Designing a minibinder for a CASTOR ACT domain-containing protein

The target is a CASTOR ACT domain-containing protein from Methanomassiliicoccales.

Target sequence: MILHRSAPLYLHRLRPGDVLPEDRLAVIDEGDEVTVISGRAGGSGPYARITLGPFRLDLVGIMARASSALAREGIPIFVISSYRYDHILVPLERAEEAVRCLASIGLDED

Starting binder: GVEVESNDVPAKAEPFKAGDKTKYLVSVYEGNAVYVGAVEKNSTTTVSMDGKRFDLSAKDNKVVVTVTDQ

Modelled complex:
């Protein structure tokens, strides 16, 4: 897994048609608002990104195990899945705690 | 502490418990990221990510880290 500490991420709430940041990780279009996750400061943040993977597409239960473990430690998360990776955003100040939590349940072995 | 040997990249390791296992949490400082992996005591682990291969090995309270561009 990878902890991305030197490039924190932020969640922005935008209107449809607003200009998107250049360094965006993800865009979620709700139709009447847009969520953008990017490295540009502002909105909600800062967050660290923990990247798990790469995974085969037929694996099941990875995020259920991860989110359950982090919830037991009281760590709030935002989750984005891509073709090969699952990305977990955690508050930047909780990043090392979150990585230890995930490693303690064996996610570093998958 | 834990002794760390690495090829031209700064790295750190610290022990932690994963259930009844001893593992090492390994931080590798590469570019604008901190790559964090884990390796079980007396074991090896290989991870490929960001066009890089990370080989981690642990023995006798020493962690060896090798980072190779692919």
């Amino acid at each position: 897994m990878i902890l991305h500490r030197s490039a924190p991420l932020y969640l922005h709430r935008l209107r449809p048609g607003d200009v998107l940041p250049e360094d965006r990780l993800a865009v979620i279009d709700e139709g009447d608002e847009v969520t953008v996750i990017s490295g540009r400061a502002g909105g909600s943040g800062p967050y660290a990104r923990i990247t798990l993977g790469p995974f085969r597409l037929d694996l099941v239960g990875i995020m259920a195990r991860a989110s359950s473990a982090l919830a037991r430690e009281g760590i709030p998360i935002f989750v984005i899945s891509s073709y090969r990776y699952d990305h977990i955003l955690v508050p930047l100040e909780r990043a090392e705690e979150a990585v230890r939590c995930l490693a303690s349940i064996g996610l570093d072995e998958d | 502490g834990v002794e760390v040997e690495s090829n031209d990249v700064p790295a750190k390791a610290e022990p932690f418990k994963a259930g009844d296992k001893t593992k090492y949490l390994v931080s590798v400082y590469e570019g604008n990221a901190v790559y964090v992996g884990a390796v079980e005591k007396n074991s090896t682990t290989t991870v490929s990510m960001d066009g890089k291969r990370f080989d981690l090995s642990a023995k006798d309270n020493k962690v060896v880290v090798t980072v190779t561009d692919q």

All structures and binding effects described here are predicted by computation, and none has been measured.

The first mutant carries V36A and S48L, and predicted affinity is about the same. The starting binder has no reliable placement on the target. In the mutant, the small A36 on strand 4 only grazes target V99 and L48 on strand 5 finds no lasting partner, so the start remains the baseline.

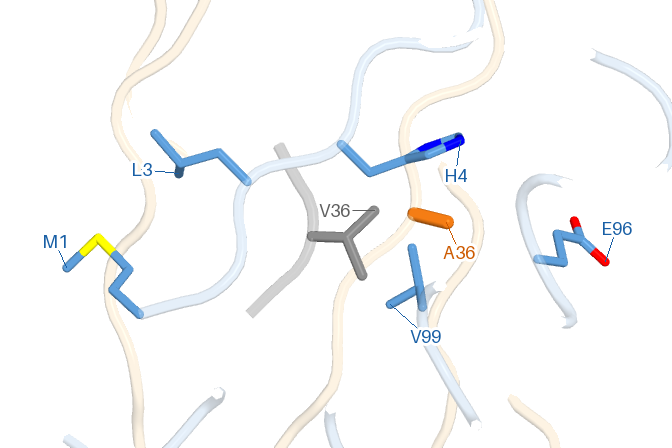
V36A near target M1, L3, H4, E96 and V99, with the old side chain gray, the new one orange and target residues blue. Throughout, dashed lines are the polar contacts of just the one model drawn; only those that persist from model to model count as bonds in the text.

A18E with V36W leaves predicted affinity essentially unchanged. W36 makes a backbone hydrogen bond with target I2 and lies against target I2, H4 and V99, but E18 brings a negative charge close to target D108. Repulsion may offset the packing, and neither mutation is kept.

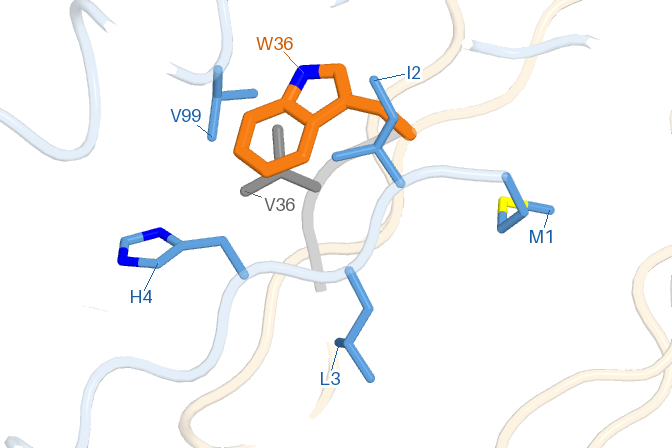
V36W beside target I2, H4 and V99.

With Y35F and V47R, predicted affinity rises. F35 on strand 4 rests against target L3, while R47 on strand 5 reaches target M1 and E109. A long, positive side chain plausibly suits the target's acidic C-terminal tail, though either mutation could be responsible. Both enter the baseline.

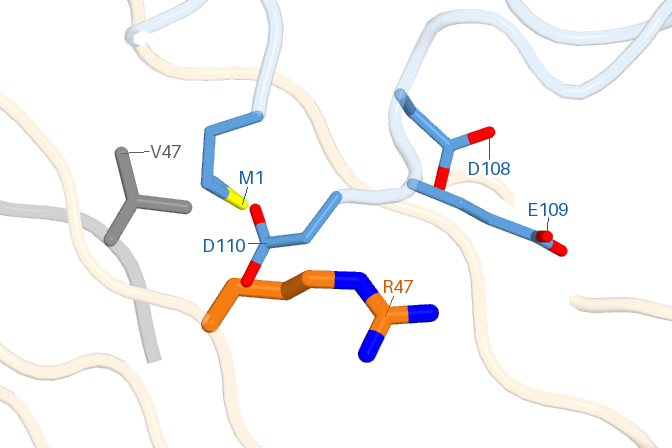
V47R with target M1, D108, E109 and D110.

Next come V34I and F35Y, and predicted affinity rises sharply. I34 keeps valine's backbone hydrogen bond with target H4 and, being larger, also packs against it. The restored Y35 touches target L3 as phenylalanine did. Elsewhere, binder R47 gains packing and a salt bridge with target D108, and the backbone of binder S48 bonds to target D110, while binder E14 loses its salt bridge to target R100. The gain may reflect a closer fit along both the target's strand and its tail. This mutant becomes the baseline.

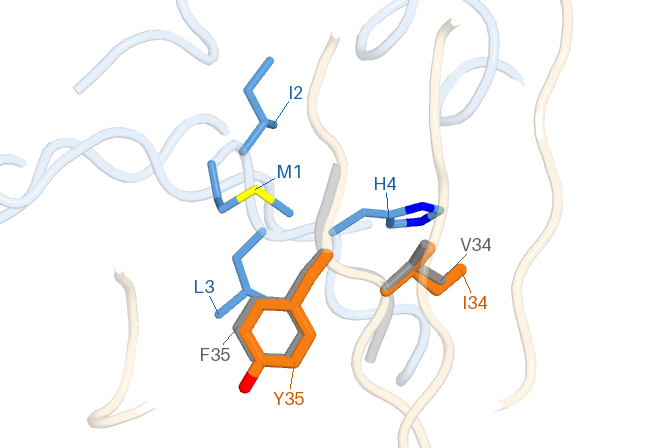
V34I and F35Y alongside target M1, I2, L3 and H4.

L25Y and M49Y make predicted affinity fall steeply. In the baseline, L25 leans on target R100 and M49 fits against target M1, L3 and T51. The mutant has no dependable pose, perhaps because rigid tyrosine rings do not fit where aliphatic chains did. The baseline stands.

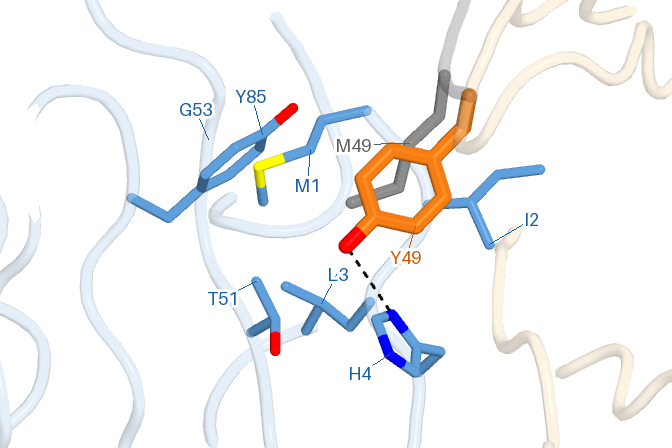
M49Y among target M1, L3, T51 and Y85.

Combining A33D, V36L and A38V brings a large rise in predicted affinity. The pose shifts, and where A33 only brushed target L3 and H4, D33 packs and hydrogen-bonds with that histidine. V36 had paired its backbone with target I2 and touched target V99; L36 pairs with target L3 and packs against target L3, R5 and E96. V38 trades alanine's backbone bond to target D108 for pairing with target M1, and contacts target A103 and D108.

Binder L25 leaves target R100 and binder N32 loses its bonds to target S6, but binder F16 and A18 now meet the target helix at R100, A103 and S104. The larger aliphatic side chains seem to suit a new strand alignment that also engages this helix, although no single mutation can be credited. All three are carried forward.

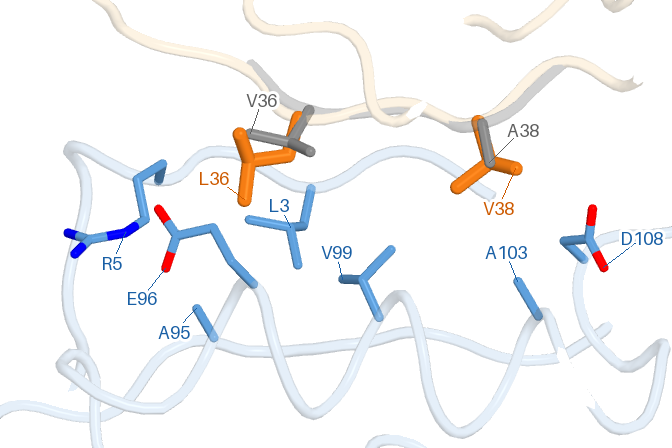
V36L and A38V near target L3, R5, E96, A103 and D108, with the old binder overlaid on the new pose.

With K23L, Y35H and V38E, predicted affinity falls sharply, and the binder has no clear placement. K23 had formed salt bridges with target D108 and E109 and a hydrogen bond to the backbone of target A103, none of which a leucine side chain can make. H35 shrinks the ring that covered target I2 and H4, and E38 would put an acid beside target D108. Charge mismatch is a likely contributor, and the mutant is dropped.

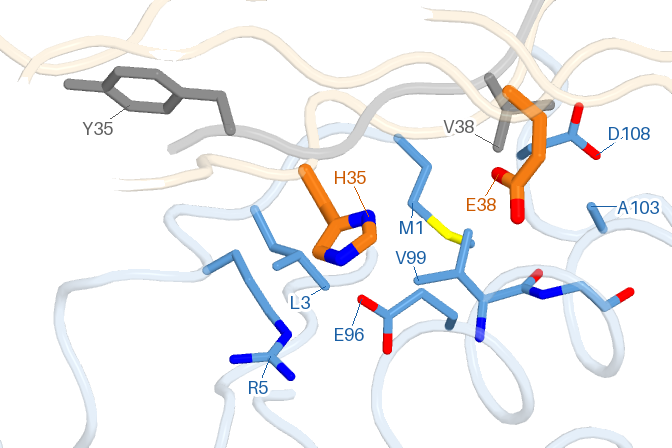
Y35H and V38E overlaid on the baseline pose, near target M1, L3, A103 and D108.

The mutant with Y35Q, V38K and M49H shows a large fall in predicted affinity and no settled pose. Y35 and M49 had covered the target strand from I2 to H4, and V38 had touched target A103 and D108. More polar replacements probably weaken this packing, even with a lysine near the target's acidic tail. The baseline is retained.

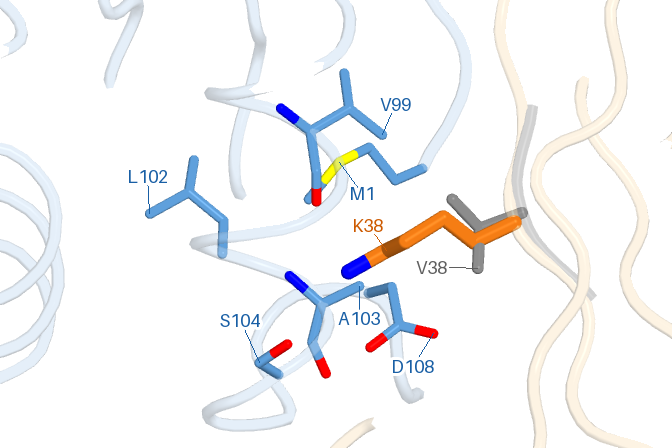
V38K overlaid on the baseline pose, near target M1, V99, A103 and D108.

When K23F is paired with G37F, predicted affinity falls far below the baseline. No reliable pose remains. F23 cannot replace lysine's salt bridges, and F37 adds a bulky ring where glycine just skimmed target M1 and I2, possibly crowding the paired strands.

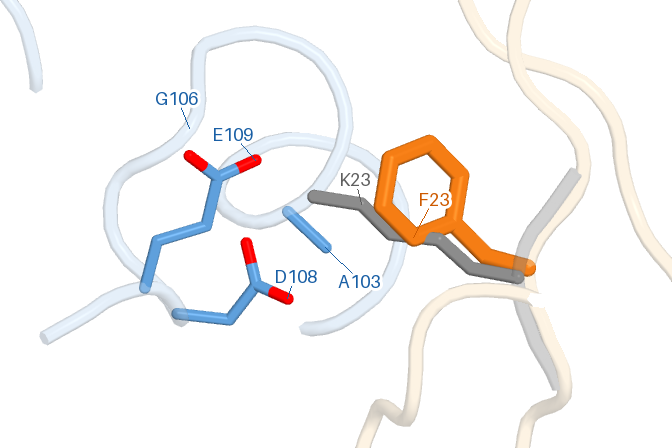
K23F overlaid on the baseline pose, near target A103, G106, D108 and E109.

K17Q and L25F lower predicted affinity greatly. Q17 loses lysine's faint contact with target S104, and F25 only grazes target R100, whereas leucine sat against target E96 and V99. Binder L36 gains target V99 but loses target R5, and binder A18 leaves target S104. The ring may fit the helix less well than leucine, and neither mutation is kept.

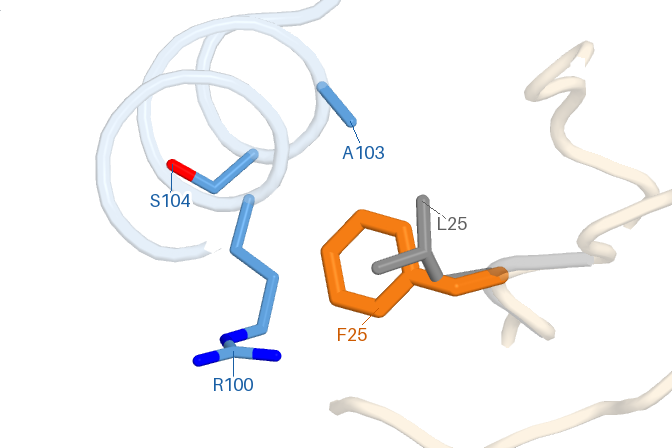
L25F near target R100, A103 and S104, with the old binder overlaid on the new pose.

For F16D, L36Q and G37F, the result is a steep fall from the baseline's predicted affinity. The binder has no convincing placement. Polar groups replace both the F16 ring on target R100 and A103 and the L36 side chain on target L3, R5 and E96. Lost hydrophobic packing or added bulk at binder position 37 could explain it.

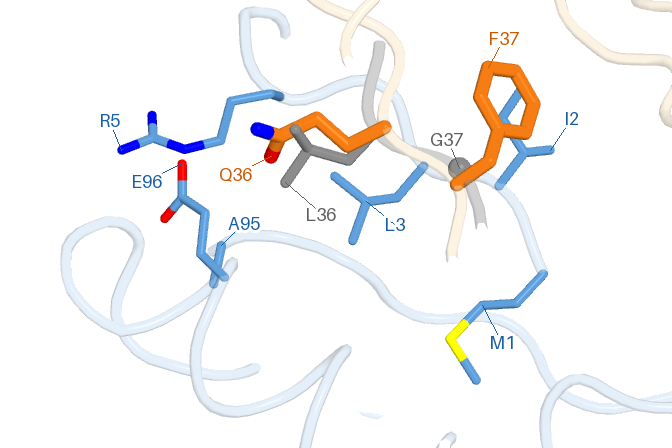
L36Q and G37F overlaid on the baseline pose, near target M1, I2, L3, R5 and E96.

With N32S and Y35I, predicted affinity falls heavily. Binder position 32 only brushes target S6 either way, but I35 merely skims target I2 and L3, where tyrosine covered target I2 and H4. Binder I34 loses backbone pairing with target S6, and binder L25 and D33 lose packing, although V38 and M49 gain some. The broad ring may help seat the strand. The baseline stays.

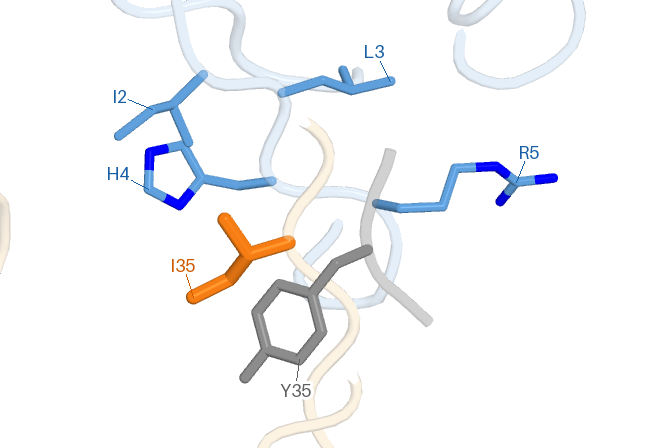
Y35I beside target I2, L3, H4 and R5.

D33F together with R47K sends predicted affinity far below the baseline, leaving no dependable pose. Phenylalanine cannot make aspartate's hydrogen bond to target H4. R47 had packed against target M1 and I2, bonded to the backbone of target D108 and formed a salt bridge with target D110. Lysine keeps the charge but may be unable to span these partners.

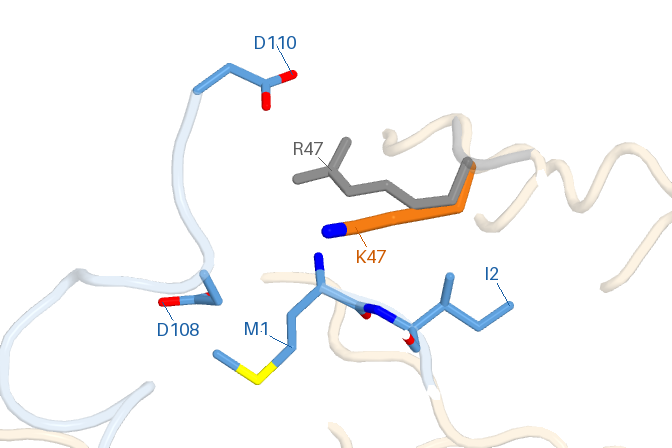
R47K overlaid on the baseline pose, near target M1, I2, D108 and D110.

A18H and L36P produce a large fall in predicted affinity, and the placement becomes uncertain. Proline lacks an amide hydrogen, so it probably disrupts the backbone pairing that L36 made with target L3. Histidine may also be too large where A18 met target S104. Both are discarded.

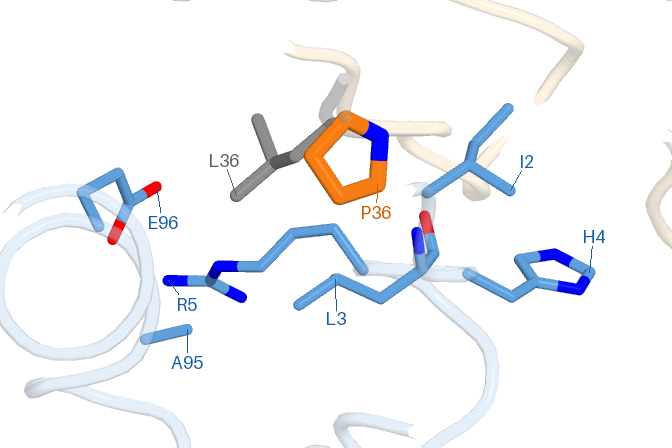
L36P overlaid on the baseline pose, near target L3, R5 and E96.

The next mutant has F16Y and D50E, and its predicted affinity falls sharply. It adopts a different pose: Y16 lies on target G106 instead of R100 and A103, and E50 forms a salt bridge with target R49 in place of aspartate's hydrogen bond to target H4. Even conservative changes can apparently upset the fit, and the baseline holds.

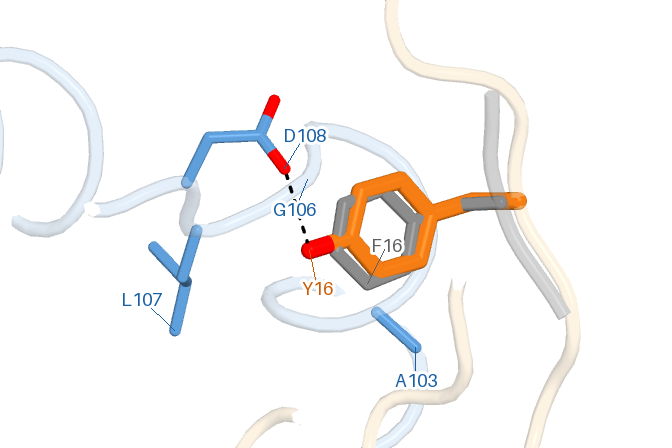
F16Y near target A103, G106, L107 and D108, with the old binder overlaid on the new pose.

After K23Y and E40L, predicted affinity drops far below the baseline. L40 removes an acid near target E109 but makes no lasting contact, while Y23 gives up lysine's salt bridges and only grazes that glutamate. As the pose shifts, binder L36 gains target V99, but binder L25, D33 and I34 lose contacts. Any relief of repulsion seems too small to compensate.

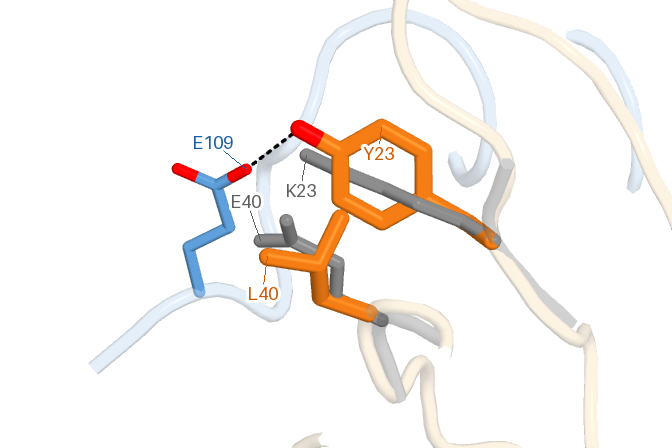
K23Y and E40L near target E109, with the old binder overlaid on the new pose.

A18I, K23N and R47Y cause a steep fall in predicted affinity. I18 and N23 have no stable partners, and Y47 retains only packing against target M1. The shifted pose brings some contacts, including a salt bridge from binder E14 to target R100, but binder F16 leaves the helix and binder K21 loses its salt bridge to target E109. Removing positive charges probably releases the acidic tail. None of these mutations is kept.

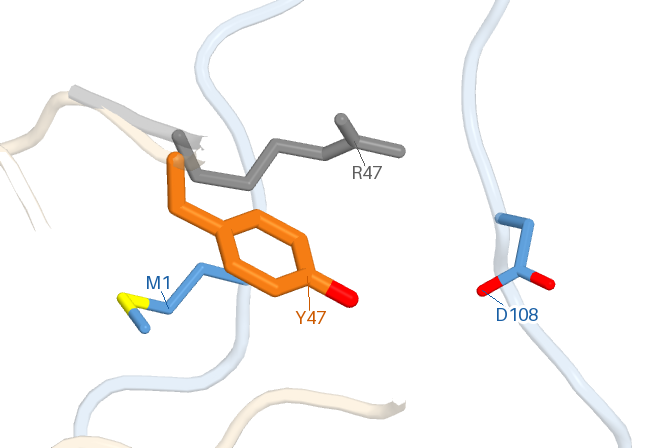
R47Y near target M1 and D108, with the old binder overlaid on the new pose.

F16Q with L36M lowers predicted affinity sharply and leaves no reliable pose. Glutamine removes the ring that rested on target R100 and A103, and flexible methionine may fit target L3, R5 and E96 less snugly than leucine. The baseline is unchanged.

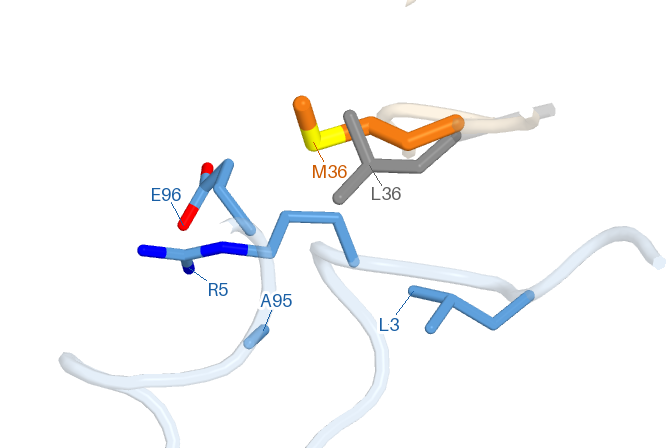
L36M overlaid on the baseline pose, near target L3, R5, A95 and E96.

With L25K and I34T, predicted affinity falls greatly. K25 loses leucine's packing against target E96 and V99. I34 had paired with and packed against target R5 and S6, whereas T34 only pairs with target H4. In the shifted pose, binder N32 and D33 gain contacts along the target strand, but binder F16 and A18 leave the helix, suggesting that L25, I34 or both help hold the baseline's alignment. The mutant is set aside.

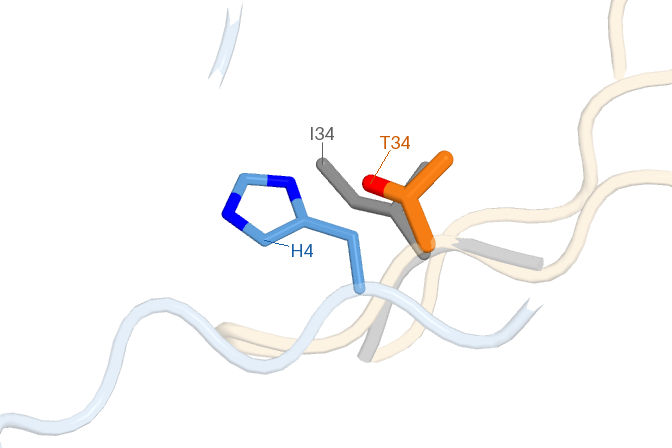
I34T near target H4, with the old binder overlaid on the new pose.

The best design carries A33D, V34I, V36L, A38V and V47R, and its predicted affinity is far above that of the start.

Final binder: GVEVESNDVPAKAEPFKAGDKTKYLVSVYEGNDIYLGVVEKNSTTTRSMDGKRFDLSAKDNKVVVTVTDQ

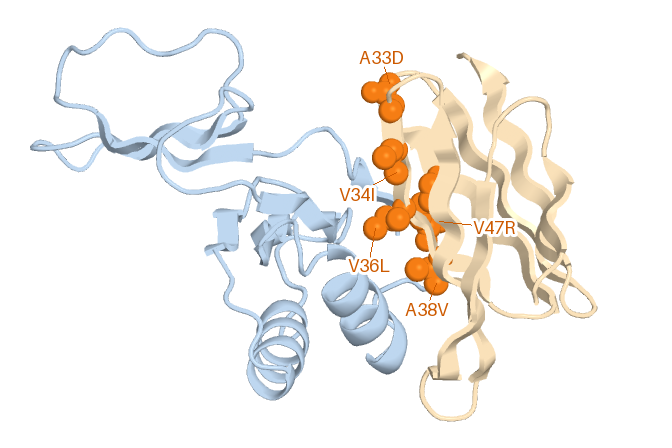
The final complex, with the target pale blue, the binder pale orange and side chains that differ from the start as orange spheres.

The predictions favor a binder whose strand 4 pairs with target M1 through S6, using aliphatic I34, L36 and V38, an aromatic Y35 and a small G37. Binder M49 and F54 add hydrophobic cover, while D33 and D50 hydrogen-bond to target H4. Against the target helix, the predictions favor an aromatic F16, a small A18 and an aliphatic L25. For the acidic tail, target D108 to D110, they favor positive side chains at binder K21, K23 and R47.

Because the mutations come in groups, these individual preferences are inferences. Taken together, the predictions argue against removing those positive charges, making the packing residues polar, placing proline in the paired strand, or adding bulky rings at binder positions 25, 33, 37 and 49.